# Side-chain swaps in a nanobody against a DUF1330 protein

The target was a DUF1330 domain-containing protein from Pseudooceanicola.

Target sequence: MSQDIIERLVETHGEDGAVPSRGDWATILDMPGNEPIFILNLLAFEPQTGQASFGQYLHGVAPAIAAAGGEQVFFGPAGLSYGTGGDTRWDAAMLMKYPSPQALANMWLDPDFIEAHQSRGDGLAKSLVLVIPAEQARI

Starting nanobody, numbered sequentially along the chain: EVQLVESGGGLVQTGGSLRLSCTASGSLSSFFYLGWYRQVPGTQYELVAGISSGGGTNYEDSVKGRFTISRDNAKNTLYLQMNSLKPEDTGMYYCAGISFGRLKRSWGQGTQVTVSS

A model of the two together, with the target as the first chain:
């Protein structure tokens, strides 16, 4: 796996938990390179303005996602959330599909993505991202 | 498909008011986010004001207190009330949105706002 792209990703975005760490990128790029991957986002918005702020982010990043071959599988409000482990409030879920781990990494180095992504967290009270290899998700 | 059509632009003196309207051919409730954007020719589009499906709003700093975004779901119409207009507010104003279920921008054709001194 190319250490040069991982170093560029870390230099560009940092490793502060809102973005993948160096080790997380290594894990992503070790996934099968000729298979799609899924990115599941769980989102909780800041009160009153958070959803609008996140909508502004989506509007800004949508062209970079499309250029990377990204597809939205679904995006919808959570009608109910429940679970264990404490804070179970989630307001929406968004599932994205990318054609390969490399396509995802290249998107994160796209200047339009870099600019738009800086505001992704502005409207989020919390978020969680799961990266899922398509060979194990079969949908 | 939902089409967006803007109206209400025009020429107004500094300090004046305008109300922009954006009428949708379908339901506004299908949008996760709707907003007003503006562009001076040769520049990037910039957000002026946005409103979420839940009613929360955001505004560009330079328009806070002067502009108010609102919507009327029964009329499928989004509004921008623009008060205390300044020459810097001059530009082409667009209604735009992101729908649930599709990560693709919807844009109107634009309405010109010109603020003279």
């Amino acid at each position: 796996m190319s250490q040069d792209i991982i170093e560029r990703l870390v230099e560009t975005h940092g490793e502060d938990g809102a973005v993948p760490s160096r080790g997380d990128w290594a894990t992503i790029l070790d996934m099968p390179g000729n298979e799609p991957i899924f990115i599941l986002n769980l989102l909780a918005f800041e009160p009153q303005t958070g959803q609008a702020s996140f909508g502004q982010y989506l509007h800004g990043v949508a062209p970079a996602i499309a250029a990377a071959g990204g597809e939205q599988v679904f995006f919808g409000p959570a009608g109910l959330s429940y679970g264990t482990g404490g804070d179970t409030r989630w307001d929406a879920a968004m599932l994205m599909k990318y054609p390969s781990p490399q396509a995802l990494a290249n998107m994160w180095l796209d200047p339009d993505f870099i600019e738009a992504h800086q505001s992704r967290g502005d409207g989020l009270a919390k978020s969680l991202v799961l990266v899922i290899p398509a060979e194990q998700a079969r949908i | 498909e939902v089409q967006l059509v803007e109206s209400g632009g025009g020429l107004v003196q500094t300090g004046g008011s305008l109300r922009l309207s954006c009428t949708a051919s379908g339901s506004l409730s299908s949008f996760f986010y709707l907003g007003w954007y503006r562009q001076v020719p040769g520049t990037q589009y910039e957000l002026v004001a946005g409103i979420s499906s839940g009613g929360g709003t955001n505004y560009e700093d330079s328009v806070k207190g002067r502009f108010t975004i609102s919507r009327d779901n029964a009329k499928n119409t989004l509004y921008l009330q623009m008060n205390s207009l300044k020459p810097e507010d001059t530009g082409m104003y667009y209604c735009a949105g992101i729908s649930f279920g599709r990560l693709k921008r919807s844009w109107g054709q634009g309405t010109q706002v010109t603020v003279s001194s």

All structures and outcomes here were predicted by computer, and none was verified experimentally.

## Trial 1: Glutamine in place of Thr57 and Asn58, tryptophan in place of Arg102

Glutamines in place of Thr57 and Asn58 in CDR2, with tryptophan in place of Arg102 in CDR3, underperformed in silico against the starting nanobody, the initial reference. Asn58 had rested against target Ala52 and hydrogen-bonded to target Gln56, whereas the other two only grazed the target. The variant could not be placed reliably, leaving each swap's role unclear.

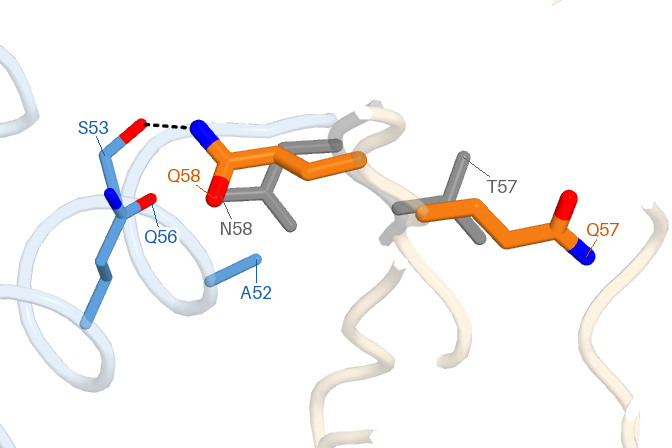
Glutamines in place of Thr57 and Asn58 near target Ala52, Ser53 and Gln56, with old side chains gray, new ones orange and target residues blue. In every panel, a dashed line is a polar contact in that particular model; some don't hold up in repeat predictions, and the text doesn't count them.

## Trial 2: Histidine in place of Asn58

Predicted affinity fell with histidine in place of Asn58 alone. No dependable pose emerged, but a bulkier, rigid ring may have been unable to reproduce the small amide's hydrogen bond to target Gln56. The reference kept asparagine.

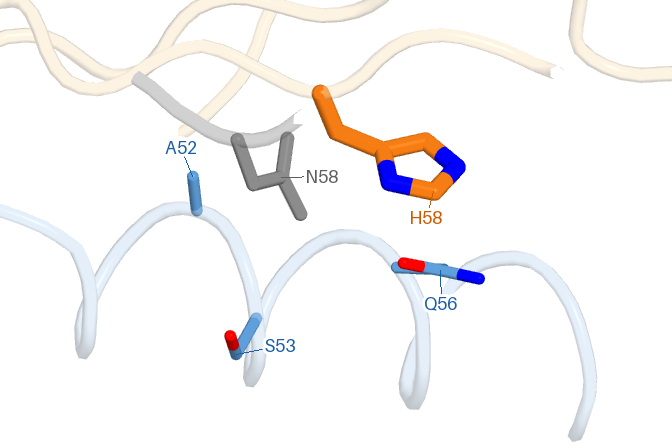
Histidine in place of Asn58, beside target Ala52, Ser53 and Gln56.

## Trial 3: Serine in place of Gly56

Serine in place of Gly56 in CDR2 was predicted to strengthen binding greatly. Glycine had only brushed target Gln48 and Ala52; serine hydrogen-bonded to the backbone of both and packed against target Gln51 and Ala52. A small hydroxyl apparently suited this spot, where a target loop enters a helix. The hydrogen bonds to target Gln51 also shifted, from binder Phe32 and Ser53 to binder Ser52 and Gly54. This variant became the reference.

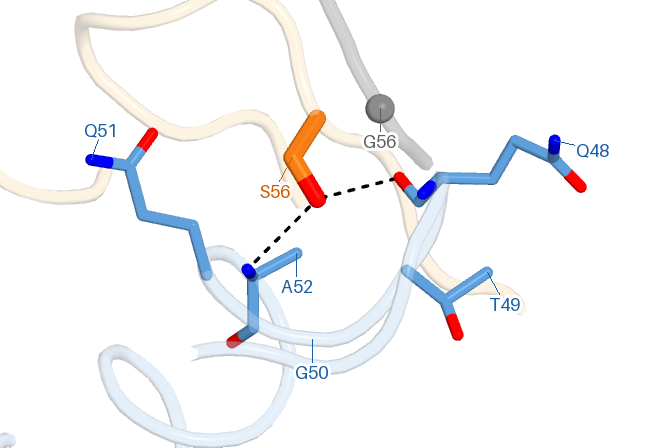
Serine in place of Gly56, with the target stretch from Gln48 to Ala52.

## Trial 4: Glutamate in place of Arg105

The modelled interaction got weaker with glutamate in place of Arg105 in CDR3. Both residues lay against target His59 and Pro63, but only arginine hydrogen-bonded to the His59 backbone. A carboxylate cannot donate such a bond, which probably explained the cost in this setting. The reference was unchanged.

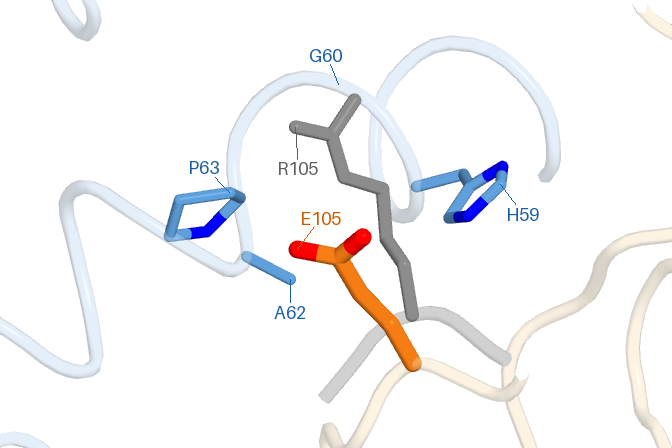
Glutamate in place of Arg105, near target His59, Ala62 and Pro63.

## Trial 5: Tyrosine in place of Phe32, lysine in place of Gly50, threonine in place of Phe100

Tyrosine in place of Phe32, lysine in place of Gly50 and threonine in place of Phe100, one swap per CDR, were expected to reduce affinity sharply. Phe32 had nestled among target Gln51, Phe54, Gly55, Leu58 and Phe75. Phe100 had also met Phe75, and binder Gly50 had skimmed target Ala52. Hydroxyls may have suited the largely nonpolar patch poorly, or lysine may have lacked room, but no trustworthy pose was available. All three were discarded.

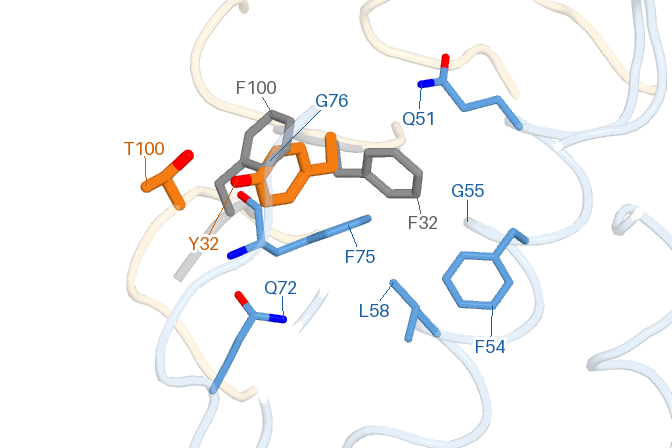
Tyrosine in place of Phe32 and threonine in place of Phe100, overlaid on the earlier design's pose near target Phe54, Leu58 and Phe75.

## Trial 6: Serine in place of Gly54

Serine in place of Gly54 in CDR2 left predicted affinity essentially unchanged. Glycine had already bonded to target Gln51 through its backbone, so serine's hydrogen bond to the same residue seemed an even exchange. Glycine stayed.

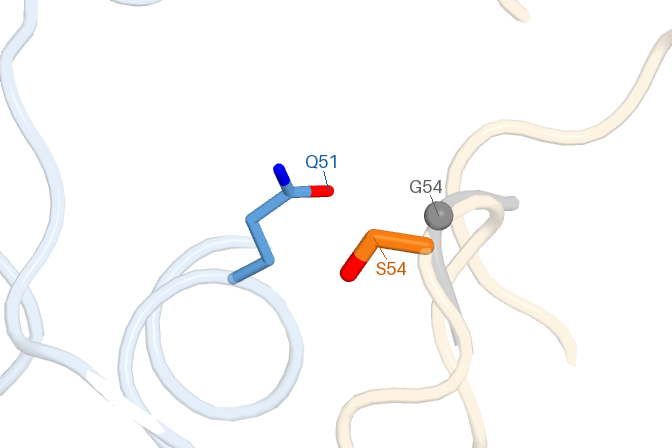
Serine in place of Gly54, next to target Gln51.

## Trial 7: Threonine in place of Tyr33

With threonine in place of Tyr33 in CDR1, the nanobody heavily underperformed in silico. The tyrosine ring had covered Ala52, Gly55 and Gln56 on the target helix, where two small residues leave room for a broad side chain. Threonine was probably too short to span that surface, although the variant's position was uncertain. The swap was dropped.

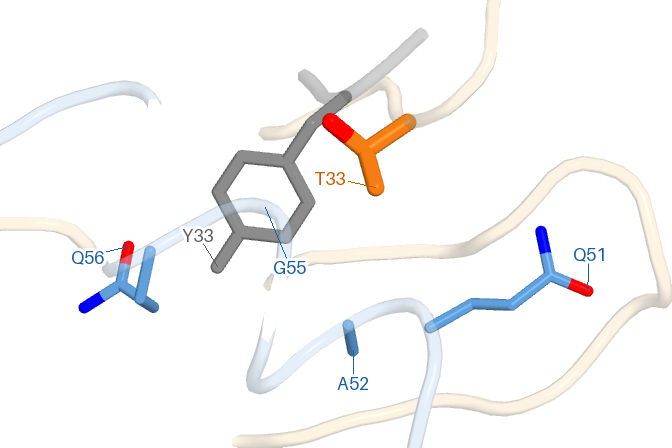
Threonine in place of Tyr33, facing target Ala52, Gly55 and Gln56.

## Trial 8: Valine in place of Gly101

Predicted affinity rose with valine in place of Gly101 in CDR3. Valine itself made only glancing contact with target Gln72. The backbone hydrogen bond from position 101 to Gln72 gave way to one from binder Phe100, while binder Leu103 lost its packing against target Ile65. These contacts did not explain the gain, though valine may have stiffened the loop. The variant became the reference.

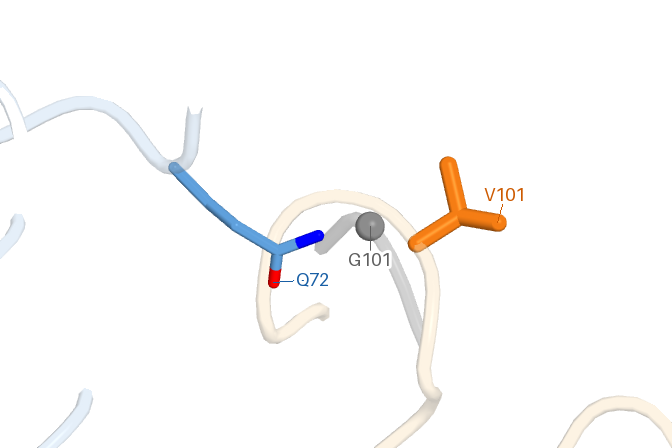
Valine in place of Gly101, beside target Gln72.

## Trial 9: Glycine in place of Ile98, tyrosine in place of Phe100, serine in place of Arg102

Glycine in place of Ile98, tyrosine in place of Phe100 and serine in place of Arg102, all in CDR3, were predicted to weaken binding greatly. Glycine gave up isoleucine's packing against target Leu58 and His59, and position 102 lost a backbone hydrogen bond to target Gln72. Tyrosine reached beyond target Phe75 to Gly76 and Pro77, and binder Phe32 picked up target Phe45. The losses apparently outweighed these additions, though no swap was isolated. The reference stood.

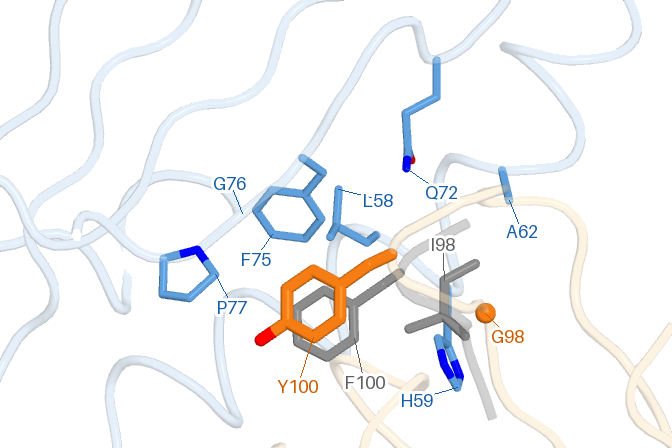
Glycine in place of Ile98 and tyrosine in place of Phe100, with target Leu58, His59, Gln72 and Phe75.

## Trial 10: Isoleucine in place of Leu28, tryptophan in place of Tyr33, glutamate in place of Arg105

Isoleucine in place of Leu28, tryptophan in place of Tyr33 and glutamate in place of Arg105 together outperformed the reference in silico. Tryptophan kept tyrosine's contacts, extended to target His59 and hydrogen-bonded to the backbone of target Ala52, as its larger ring and indole NH allow. Position 28 in CDR1 had no lasting contact before or after.

Glutamate again lacked arginine's bond to target His59, but the backbone of binder Ser106 now bonded to that residue. Binder Val101 gained a backbone bond to target Gln72, while binder Ser56 stopped packing against Ala52. Tryptophan was a plausible contributor, given that glutamate alone had underperformed, but it was never tested separately. All three swaps entered the reference.

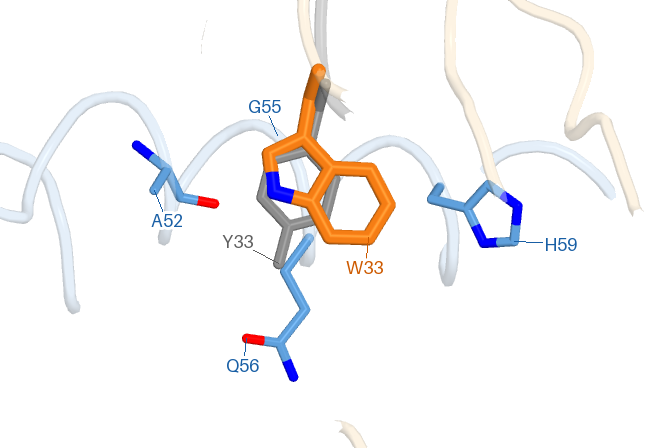
Tryptophan in place of Tyr33, against target Ala52, Gly55, Gln56 and His59.

## Trial 11: Asparagine in place of Gly97, valine in place of Ile98, leucine in place of Arg102

The modelled interaction got much weaker with asparagine in place of Gly97, valine in place of Ile98 and leucine in place of Arg102. Leucine found new packing against target Ala62, Ile65, Gln72 and Met96. However, the shorter valine lost target Leu58 and His59, and asparagine held no steady contact. Binder Glu105 also stopped packing against His59, and binder Gly54 lost its bond to target Gln51. CDR3 may have loosened from the helix, and none of the swaps was kept.

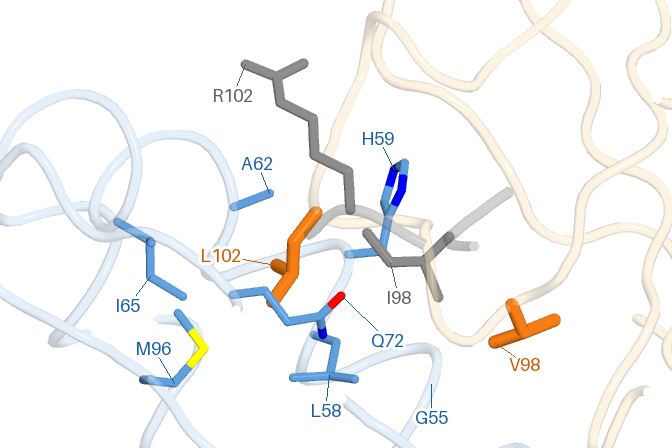
Valine in place of Ile98 and leucine in place of Arg102, among target Leu58, His59, Ile65 and Met96.

## Trial 12: Threonine in place of Ser56

Threonine in place of Ser56 made predicted affinity fall steeply. Serine had bonded to the backbone of target Gln48 and Ala52. Threonine also carries a hydroxyl, so its extra methyl may have crowded this niche, though no reliable pose showed it. Serine remained.

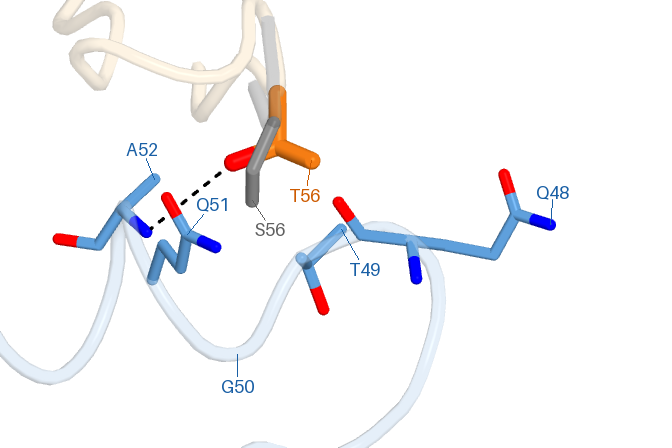
Threonine in place of Ser56, alongside target Gln48 through Ala52.

## Trial 13: Glutamine in place of Thr57

On its own, glutamine in place of Thr57 was expected to reduce affinity. Threonine had scarcely met the target, whereas glutamine formed a backbone-to-backbone hydrogen bond with target Gln48, and binder Ser56 gained a bond to the backbone of target Gln51. The added bonds left the decline unexplained, and the reference retained threonine.

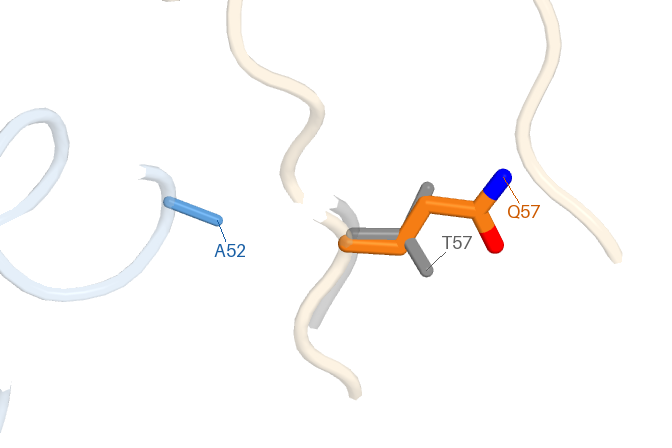
Glutamine in place of Thr57, near target Ala52.

## Trial 14: Tryptophan in place of Ala96

Tryptophan in place of Ala96, at the base of CDR3, was predicted to weaken binding severely. Alanine had sat against target His59, which binder Trp33, Ile98, Glu105 and Trp107 also surrounded. Another large ring probably could not fit, although the complex could not be modelled with confidence. Alanine was kept.

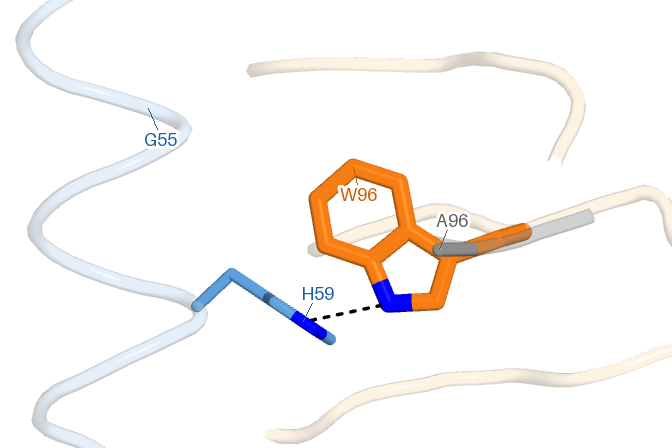
Tryptophan in place of Ala96, by target Gly55 and His59.

## Trial 15: Leucine in place of Ile98

Leucine in place of Ile98 underperformed in silico. Both isomers packed against target Leu58 and His59, but binder Phe32 and Gly54 lost their respective packing and hydrogen bond with target Gln51, and binder Val101 lost its bond to target Gln72. The different branching may have shifted how the nanobody sat. The reference kept isoleucine.

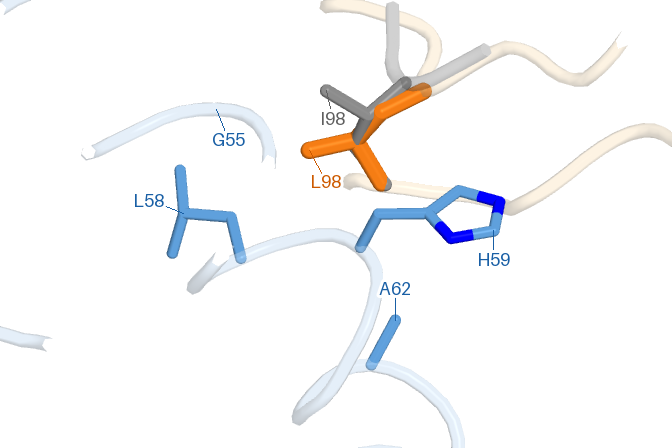
Leucine in place of Ile98, with target Gly55, Leu58, His59 and Ala62.

## The final design and what the target favored

The best design was the reference from trial 10. It carried isoleucine in place of Leu28, tryptophan in place of Tyr33, serine in place of Gly56, valine in place of Gly101 and glutamate in place of Arg105. It far outperformed the starting nanobody in silico, with a confidently predicted interface.

Final sequence: EVQLVESGGGLVQTGGSLRLSCTASGSISSFFWLGWYRQVPGTQYELVAGISSGGSTNYEDSVKGRFTISRDNAKNTLYLQMNSLKPEDTGMYYCAGISFVRLKESWGQGTQVTVSS

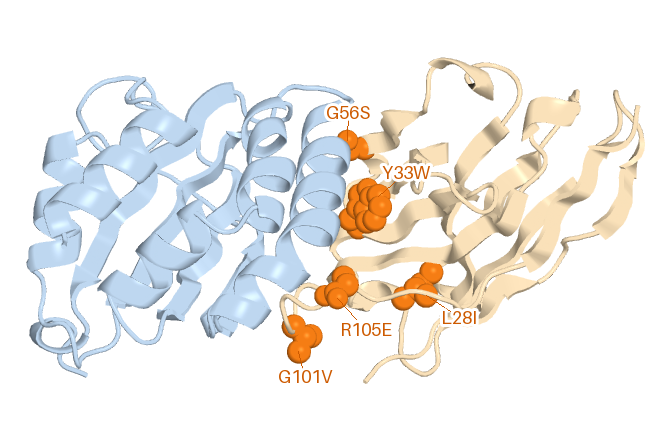
The final complex, with the target pale blue, the binder pale orange and side chains that differ from the start as orange spheres.

The predictions favored a broad aromatic at binder position 33 across the target helix, isoleucine at 98 against target Leu58 and His59, and a small residue at 96. Binder Phe32, Phe100 and Leu103 supplied further nonpolar packing, while valine was preferred to glycine at 101, where the CDR3 backbone bonded to target Gln72. In CDR2, compact polar side chains fared best: serine at 56 for the target backbone and asparagine at 58 for target Gln56.

The predictions argued against extra bulk at binder positions 56, 57, 58 and 96, against a small residue at 33, and against even a conservative replacement of Ile98.